Mutating a minibinder against a MarR family regulator

The target is a DNA-binding MarR family transcriptional regulator from Sphaerotilaceae.

Target sequence: MLTGPATQDAAPGMAAPALHDVPDVPSTKKSHPHRRGLAEGALADILGYRVVQAQIATHALFMQHVGDPMDLRPVEYTLLQMLRSNTQVTPKQLAQSLVLTAPKLTILLDRLQERGLITRVRSDTDGRSQHVLLTDDGAELAQRGSEQAVLLEMSLQDVLTPGERAILMELLQKVADSRRG

Starting binder sequence: MSERGRELLAEFERAVDRRLEEKGSLDLDDFDELEERASDRLAEEFGPDSPEGAGVLFAFLQIMVTKAWEY

Here is the predicted structure of the unmutated complex.
């Protein structure tokens, strides 16, 4: 079983990822036998490895049901939902919550504002604080995105029984809560 | 991670950046292709049962998902 060789040149190493949100993934994958490059070996026993594999699947599922139909990237959708759920949101708070650098957040906000989905307003008498707000169009899109999430959940019924899903959700939350001691 | 592992990881990361610049997002075929290329390259470099190769692949998958999410 042959695969093409990788030809990319090396560059400086990168640190561990910081991603905490996971979009959904379509079910169709080409499975490769254990002879396609690396064996899983010890990775098969690492929970984090299983989580990142699942995250790839959920990312694609999100794009299928929400992202592609609405022309929203996962981070954009997440930002809109944060604005829908919170008041007096500053760019700094968004960067922290989304785990983005300030330059990346600025690009993201500019893109969403150009689409007419958000606006930035000065919030007080000094004129230096900014709040990020949903426009009417942004709020409508965020609401429709939430409604599309129902279709995403229906697609998961082909993968997980209701009991399996409930247990998985509980166990993932249990692991996530261990961060707080 | 060895210096060689870090060099390969950076190479794989650049391939993800190029794909994102070309397409604006990664679909499932993109994820599968980029993972397969990295896995094959690591197996060639370190052997198919290498703990270092496996560690670099794991780091790469985490980086790829992060980039796809925040692009």
């Amino acid at each position: 079983m042959l695969t093409g060789p990788a030809t990319q040149d090396a560059a400086p190493g990168m640190a561990a990822p910081a991603l905490h949100d996971v979009p959904d993934v379509p079910s169709t994958k080409k499975s490769h036998p254990h002879r396609r490059g690396l064996a899983e070996g010890a990775l098969a026993d690492i929970l984090g490895y299983r989580v990142v594999q699942a995250q790839i699947a959920t990312h694609a599922l999100f794009m299928q049901h929400v992202g592609d139909p609405m022309d929203l990237r996962p981070v954009e959708y997440t930002l809109l939902q944060m604005l829908r759920s919170n008041t007096q949101v500053t760019p700094k708070q968004l960067a922290q919550s989304l785990v983005l650098t300030a330059p990346k957040l600025t690009i993201l906000l500019d893109r969403l504002q150009e689409r007419g989905l958000i606006t930035r307003v000065r919030s007080d008498t000094d004129g230096r604080s900014q709040h990020v707000l949903l426009t009417d169009d942004g709020a409508e899109l965020a609401q429709r995105g939430s409604e599309q999430a129902v279709l995403l959940e229906m697609s998961l019924q082909d993968v997980l029984t209701p009991g399996e899903r409930a247990i998985l959700m509980e166990l993932l939350q249990k692991v996530a809560d261990s961060r707080r001691g | 991670m060895s210096e060689r592992g870090r060099e390969l990881l950076a190479e794989f990361e650049r391939a993800v950046d190029r794909r994102l610049e070309e397409k604006g997002s990664l679909d499932l075929d993109d994820f599968d292709e980029l993972e397969e290329r990295a896995s094959d390259r690591l197996a060639e470099e370190f052997g198919p049962d290498s703990p270092e190769g496996a560690g670099v692949l794991f780091a790469f998958l985490q980086i790829m998902v992060t980039k796809a999410w925040e692009y």

All structures and binding outcomes here are computed predictions, not measurements.

1. Q: Does E11L+E36I compromise predicted binding relative to the starting binder? A: No, it roughly matches it, and the starting binder remains the parent. Binder position 11, in helix 1, has no stable target contact either way. In helix 2, Glu36 hydrogen-bonds to target His32, whereas Ile36 only grazes target Thr3 in a shifted pose. That bond appears dispensable.

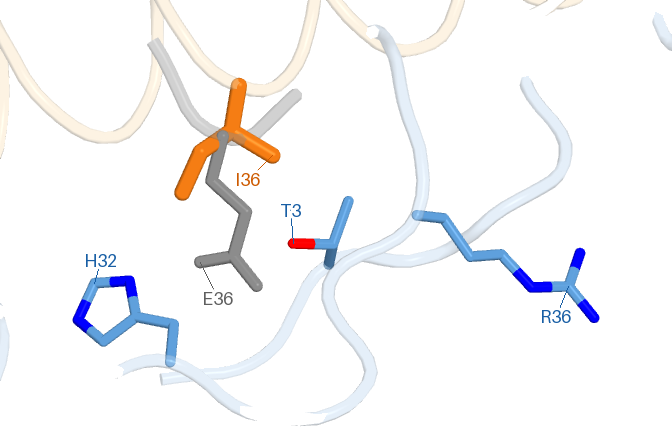
E36I near target Thr3, His32 and Arg36, with the old side chain gray, the new one orange and target residues blue. In every panel, a dashed line is a polar contact in that particular model; the text counts only contacts that most of the models share.

2. Q: What is the net effect on binding when the parent acquires D32E+A54Q? A: A predicted gain, and this candidate becomes the parent. In binder helix 3, Gln54 keeps alanine's contact with target Leu43 and adds a hydrogen bond to the backbone of target Ala39. In helix 2, Glu32 loses aspartate's faint contact with target Lys30. The pose shifts, bonding the binder's Gly24 backbone to target Arg73 but separating binder Glu35 from target Gln53. The new amide bonding partner at 54 plausibly helps, though neither mutation is tested alone.

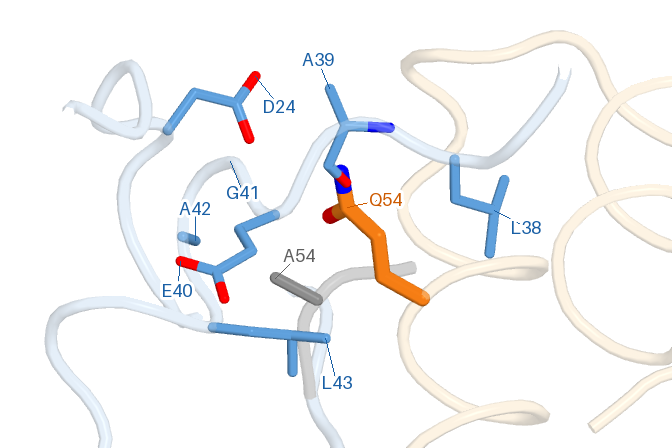
A54Q beside target Leu38, Ala39 and Leu43.

3. Q: What is the predicted binding consequence of E35R+D40I? A: None. The parent stays. In binder helix 2, Asp40 forms a salt bridge with target Arg36 and hydrogen bonds to target His34 and the Gly37 backbone; Ile40 merely brushes that loop. Binder Arg35 loses glutamate's marginal contact with target Tyr49. The contacts do not explain why these losses cost so little.

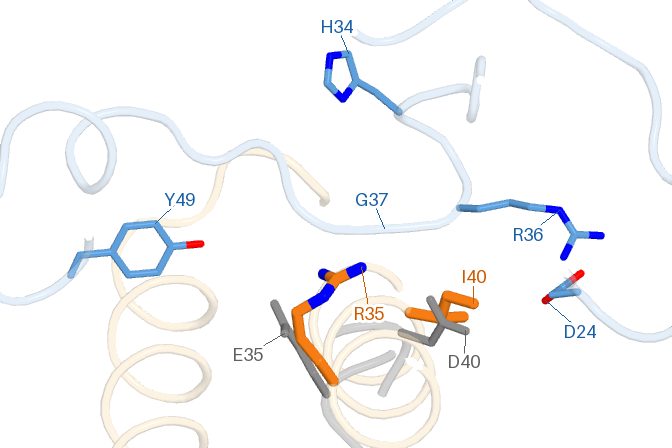
D40I and E35R with target His34, Arg36, Gly37 and Tyr49.

4. Q: Is complex formation favoured or disfavoured by F31M+F58L? A: Favoured in the prediction, so both mutations join the parent. In helix 2, Met31 lies against target Ile56 and His59, as phenylalanine does. In helix 3, Leu58 keeps target Leu43 and Tyr49 but gives up Ile46, Gly48 and Val52. Elsewhere, binder Glu35 regains target Gln53, binder Gln62 meets target Val52, and the binder's Leu26 backbone bonds to target His59. Slimmer side chains may let the helices settle better.

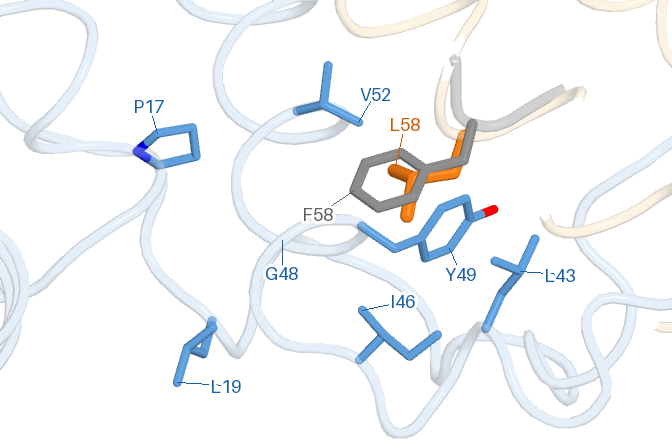
F58L among target Leu43, Ile46, Gly48, Tyr49 and Val52.

5. Q: Does E36Q+G53D compromise binding relative to the parent? A: Yes, predicted binding falls sharply. Binder Glu36 rests on target His34 and hydrogen-bonds to it, while Gln36 hardly reaches it. In helix 3, Asp53 loses glycine's slight contact with target Leu38, and binder Ser39 and Leu42 also let go of that leucine. Since position 36 tolerates isoleucine in candidate 1, a charge near this hydrophobic side chain is the likelier cause.

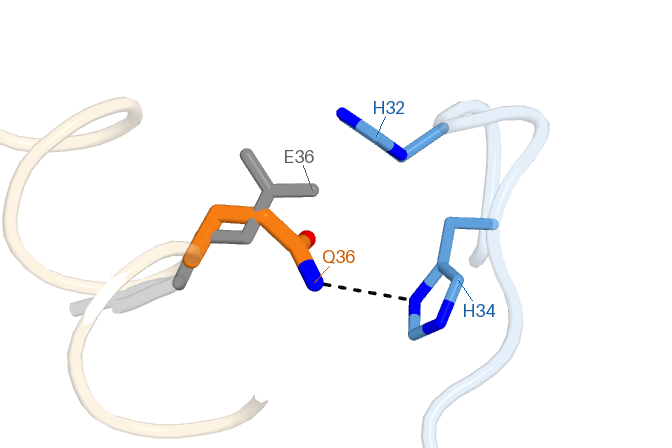
E36Q beside target His32 and His34.

6. Q: What net effect does L57I+L61F have on binding? A: A large predicted loss. Both helix 3 positions keep their partners: target Leu38 for 57, and target Tyr49 and Val52 for 61. However, the pose shifts and binder Glu35 loses its bond to target Gln53. An aromatic ring or altered branching may fit poorly even when the same neighbours remain in reach.

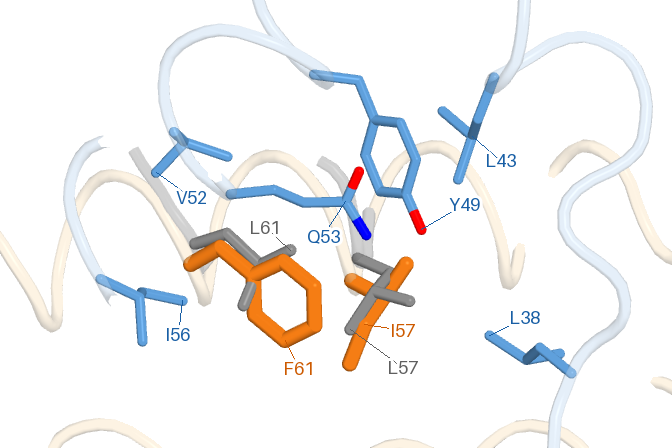
L61F and L57I against target Leu38, Tyr49 and Val52.

7. Q: Which word describes the expected change in binding with P48L+L57I? A: Decline. In the binder's loop, Leu48 preserves the backbone bond to target Ala39 and adds contact with target Gly37. Binder Ile57 still meets target Leu38, but binder Leu61 loses target Tyr49. Proline's rigidity may matter, or isoleucine may be a poor fit here and in the previous candidate.

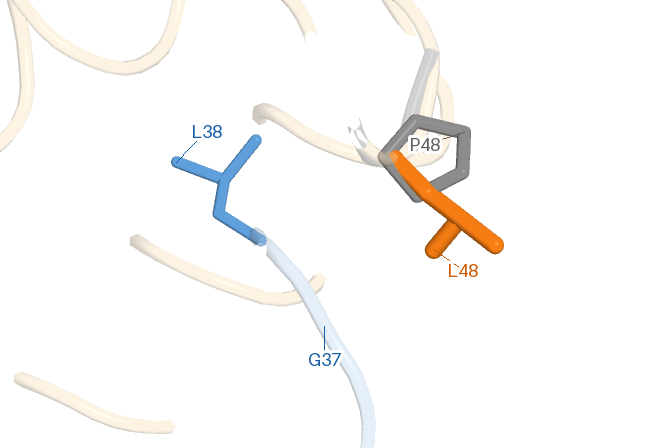
P48L next to target Gly37 and Leu38.

8. Q: Does V65L+A68T favour or disfavour the complex? A: It is predicted to disfavour it. In helix 3, Leu65 retains valine's contacts with target Val52, Gln55 and Ile56, while Thr68, like alanine, only skims target His59. Nearby, binder Leu61 loses target Tyr49, binder Met64 loses target Ile56, and binder Trp69 trades its backbone bond with target Val75 for a bond to target Leu98. The extra bulk may nudge the helix out of place.

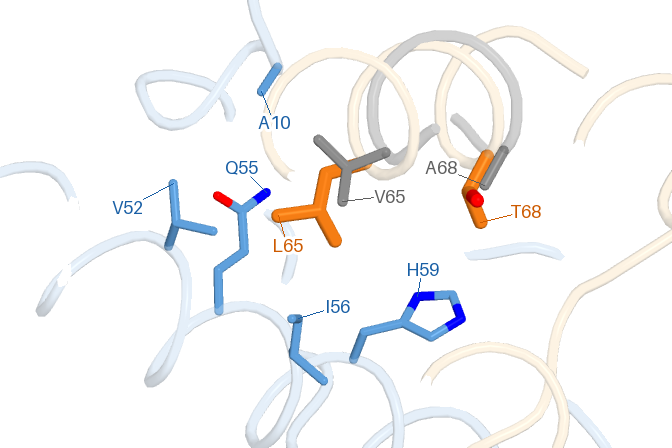
V65L and A68T facing target Val52, Gln55, Ile56 and His59.

9. Q: Does Q54M+L61I compromise the parent's predicted binding? A: Yes, severely. Binder Met54 still touches target Leu43 but has no amide to bond with the backbone of target Ala39. Binder Ile61 keeps target Val52 and loses Tyr49, while binder Met64 and Val65 also shed contacts. Both the missing hydrogen bond and the changed shape at 61 could contribute.

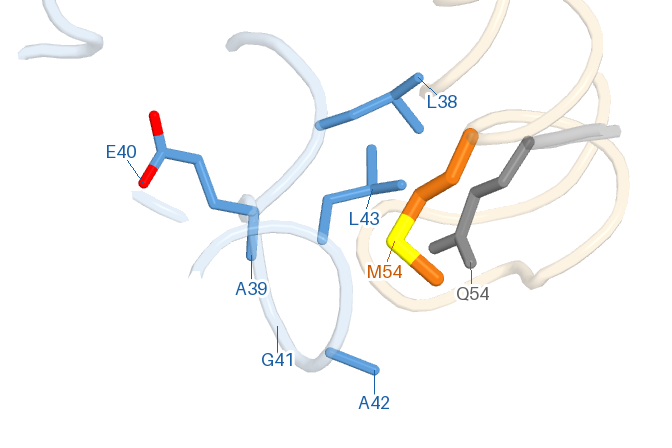
Q54M beside target Leu38, Ala39 and Leu43.

10. Q: What is the net effect of A43L+E70Q? A: A loss in predicted binding. In helix 2, Ala43 nestles against target Gly37 and Leu38, whereas the larger Leu43 keeps only the glycine. At the end of helix 3, neutral Gln70 contacts target Leu100 in place of glutamate's salt bridge to target Lys104. The binder's Tyr71 backbone also loses target Arg111. Small size at 43, charge at 70, or both may be useful.

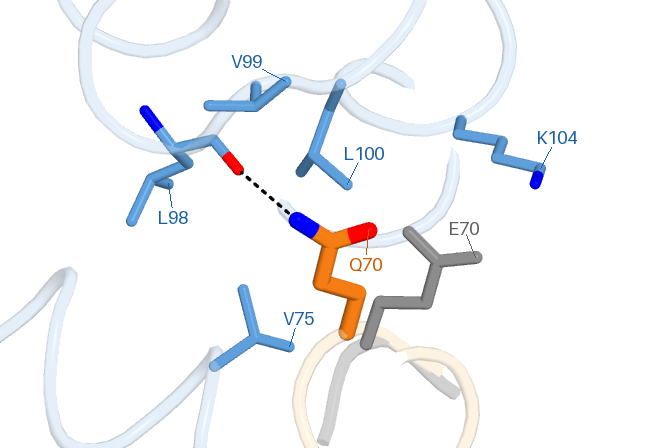
E70Q near target Leu100 and Lys104.

11. Q: What does L57V+L58M bring to modelled binding? A: Decline. The shorter binder Val57 still reaches target Leu38. Binder Met58 keeps target Tyr49 but exchanges Leu43 for Gly48. Both replacements are hydrophobic, which suggests that this patch is sensitive to side-chain shape as well.

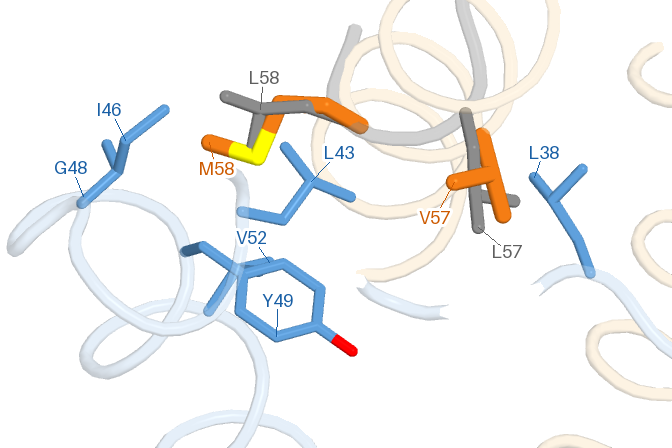
L58M and L57V among target Leu38, Leu43, Gly48 and Tyr49.

12. Q: Is complex formation favoured or disfavoured by M31Y+W69Y? A: Disfavoured, by prediction. Binder Tyr31 keeps target Ile56 but moves from His59 to Ala60, and the binder's Leu26 backbone loses its bond to that histidine. In helix 3, Trp69 covers target Pro74, Val75, Thr78 and Leu98; Tyr69 hydrogen-bonds to the threonine but misses the leucine. A new polar bond may not repay the loss of tryptophan's broad surface.

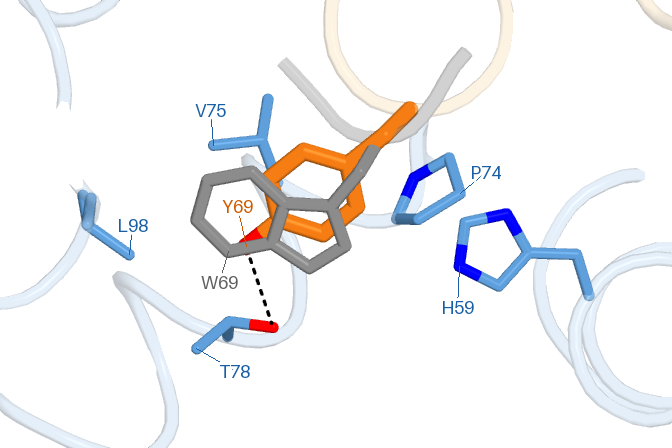
W69Y against target Pro74, Val75, Thr78 and Leu98.

13. Q: Does S25K+E35L compromise binding relative to the parent? A: Yes, it is predicted to. In the binder's loop, Lys25 turns serine's light touch on target Met63 into full contact and forms a salt bridge with target Asp68. Binder Leu35 cannot make glutamate's hydrogen bond to target Gln53, and binder Gln62 and Met64 lose target Val52 and Ile56, respectively. These losses seem to outweigh the loop's gains.

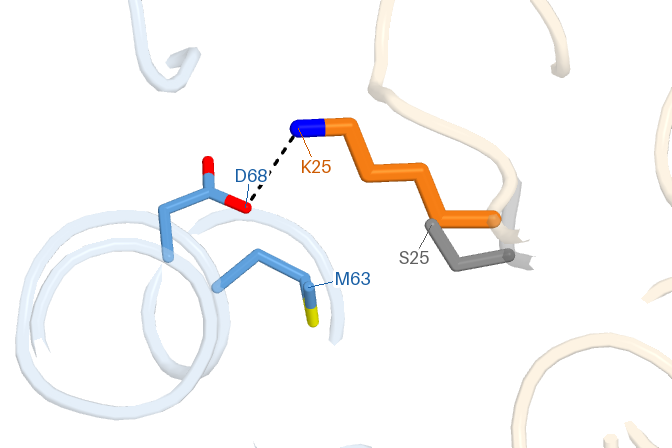
S25K beside target Met63 and Asp68.

14. Q: What is the net effect on binding of A43M+L61I? A: A large computed loss. Binder Met43 keeps alanine's contacts with target Gly37 and Leu38. Binder Ile61 holds target Val52 but swaps Tyr49 for Ile56. As in candidate 9, binder Met64 loses target Ile56 and binder Val65 loses target Val52. The repeated pattern points to the shared L61I, perhaps because branching close to the backbone disturbs helix packing.

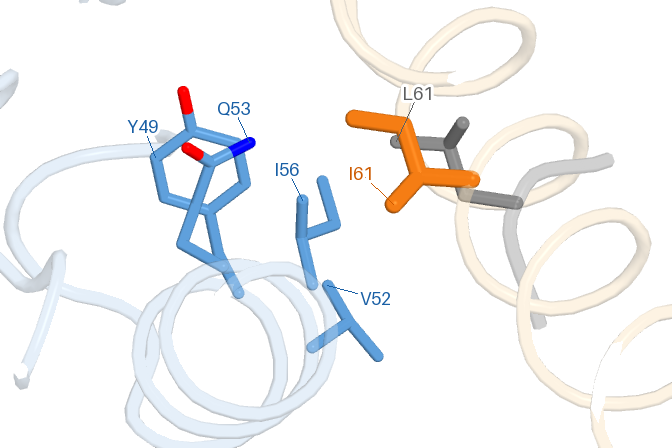
L61I among target Tyr49, Val52, Gln53 and Ile56.

15. Q: What verdict sums up predicted binding for L28V+L58K? A: Decline, and a steep one. In helix 2, Val28 preserves leucine's contact with target Ala60. Binder Lys58 keeps target Leu43 but loses Tyr49, and binder Leu61, Met64 and Val65 all lose contacts. Placing a charge on this hydrophobic patch is probably costly.

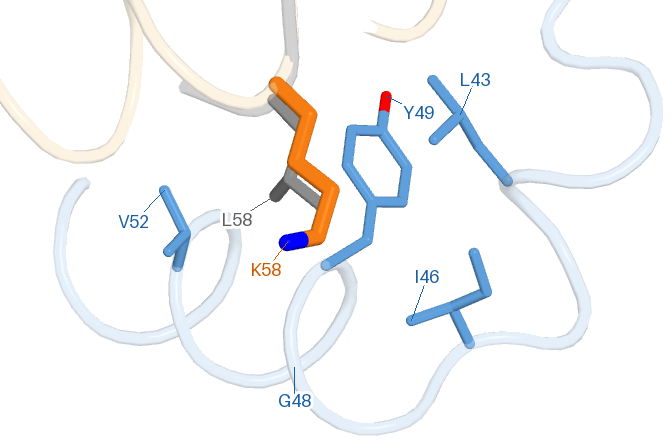
L58K near target Leu43, Tyr49 and Val52.

16. Q: Is the complex favoured or disfavoured by G47P+L61M? A: Disfavoured, as modelled. Binder loop position 47 only grazes target Leu38 as either residue, and binder Met61 retains target Tyr49 and Val52. The losses lie elsewhere: binder Glu35, Ala43 and Met64 part from target Gln53, Leu38 and Ile56, respectively. The local contacts do not reveal which mutation is responsible.

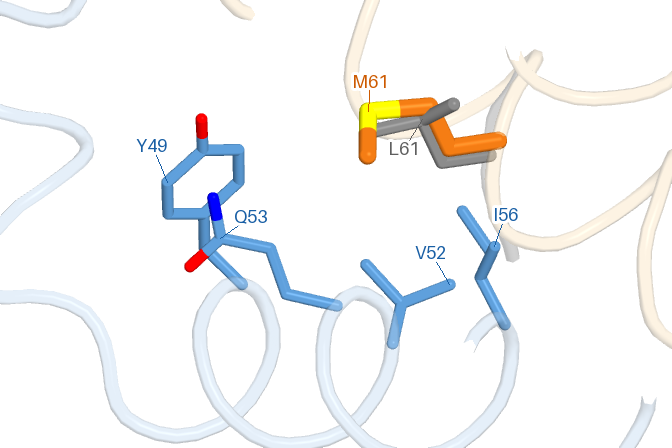
L61M facing target Tyr49, Val52, Gln53 and Ile56.

17. Q: Does L28R+E35N compromise expected binding? A: Yes, it falls below the parent's. Binder Arg28 still lies against target Ala60, but Asn35 loses glutamate's hydrogen bond to target Gln53, and binder Leu61 leaves target Tyr49. Asparagine may be too short to reach, although the new charge at 28 could also matter.

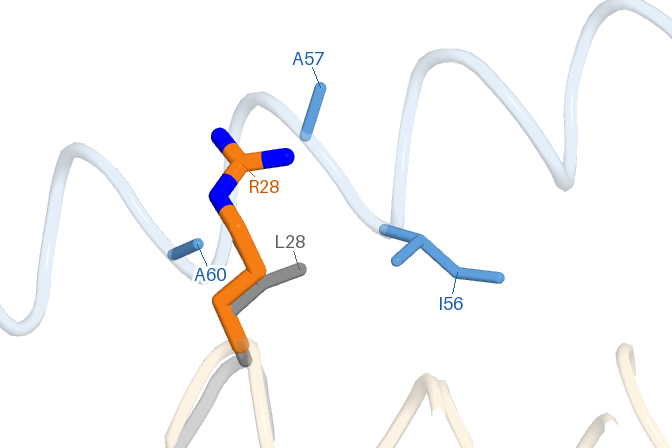
L28R near target Ile56, Ala57 and Ala60.

18. Q: What net effect on binding follows from L58W+A68Q? A: A large predicted loss. Binder Trp58 adds target Gly48 and Val52 to leucine's partners, and binder Gln68 hydrogen-bonds to target His59, which alanine scarcely reaches. Between them, however, binder Gln62 and Val65 lose target Val52, and binder Met64 loses target Ile56. The larger side chains may prop the middle of helix 3 away from the target.

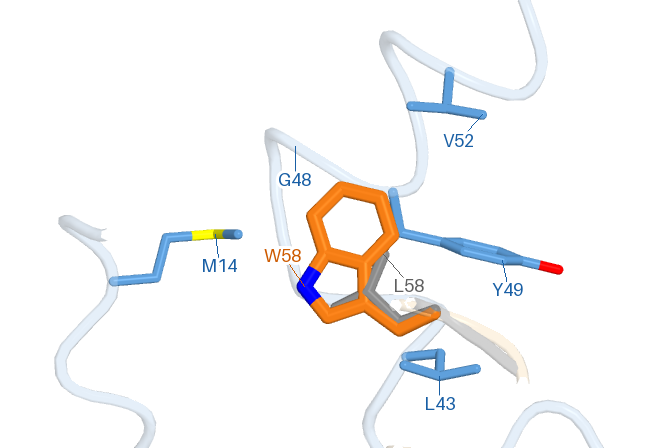
L58W with target Leu43, Gly48, Tyr49 and Val52, the old binder laid onto the new pose.

The best design overall is candidate 4, which carries F31M+D32E+A54Q+F58L and is predicted to bind far better than the starting binder, with a confidently modelled interface.

Final binder sequence: MSERGRELLAEFERAVDRRLEEKGSLDLDDMEELEERASDRLAEEFGPDSPEGQGVLLAFLQIMVTKAWEY

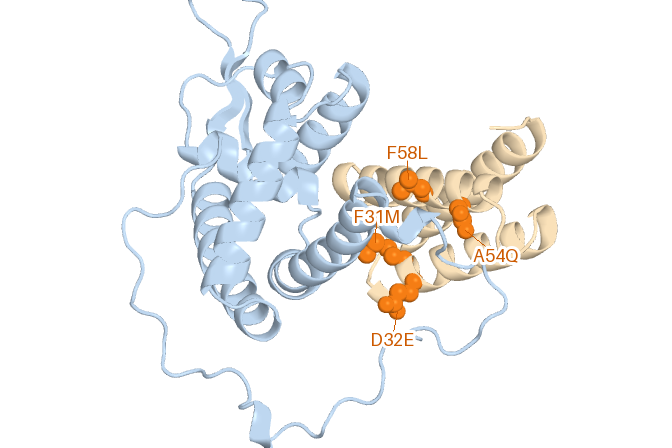
The final complex, with the target pale blue, the binder pale orange and side chains that differ from the start as orange spheres.

Against this target, the predictions favour medium-sized hydrophobic side chains along binder helix 3: leucines at 57, 58 and 61 and valine at 65, covering target Leu38, Leu43, Tyr49, Val52 and Ile56. Binder Met31 extends this surface to target His59, and binder Trp69 supplies a broad ring against target Pro74, Val75, Thr78 and Leu98. Around that core, they favour polar side chains with enough reach: binder Gln54 to the target's Ala39 backbone, binder Glu70 to target Lys104 and, less certainly, binder Glu35 to target Gln53. Near target Gly37 and Leu38, they favour keeping the binder's compact Ala43, Pro48 and Gly53.

Because mutations come in pairs, each preference is an inference. The predictions argue most strongly against charge at binder position 53 or 58, tryptophan at 58, and isoleucine or phenylalanine at 61. They also discourage gaining a local contact at the expense of packing along helix 3.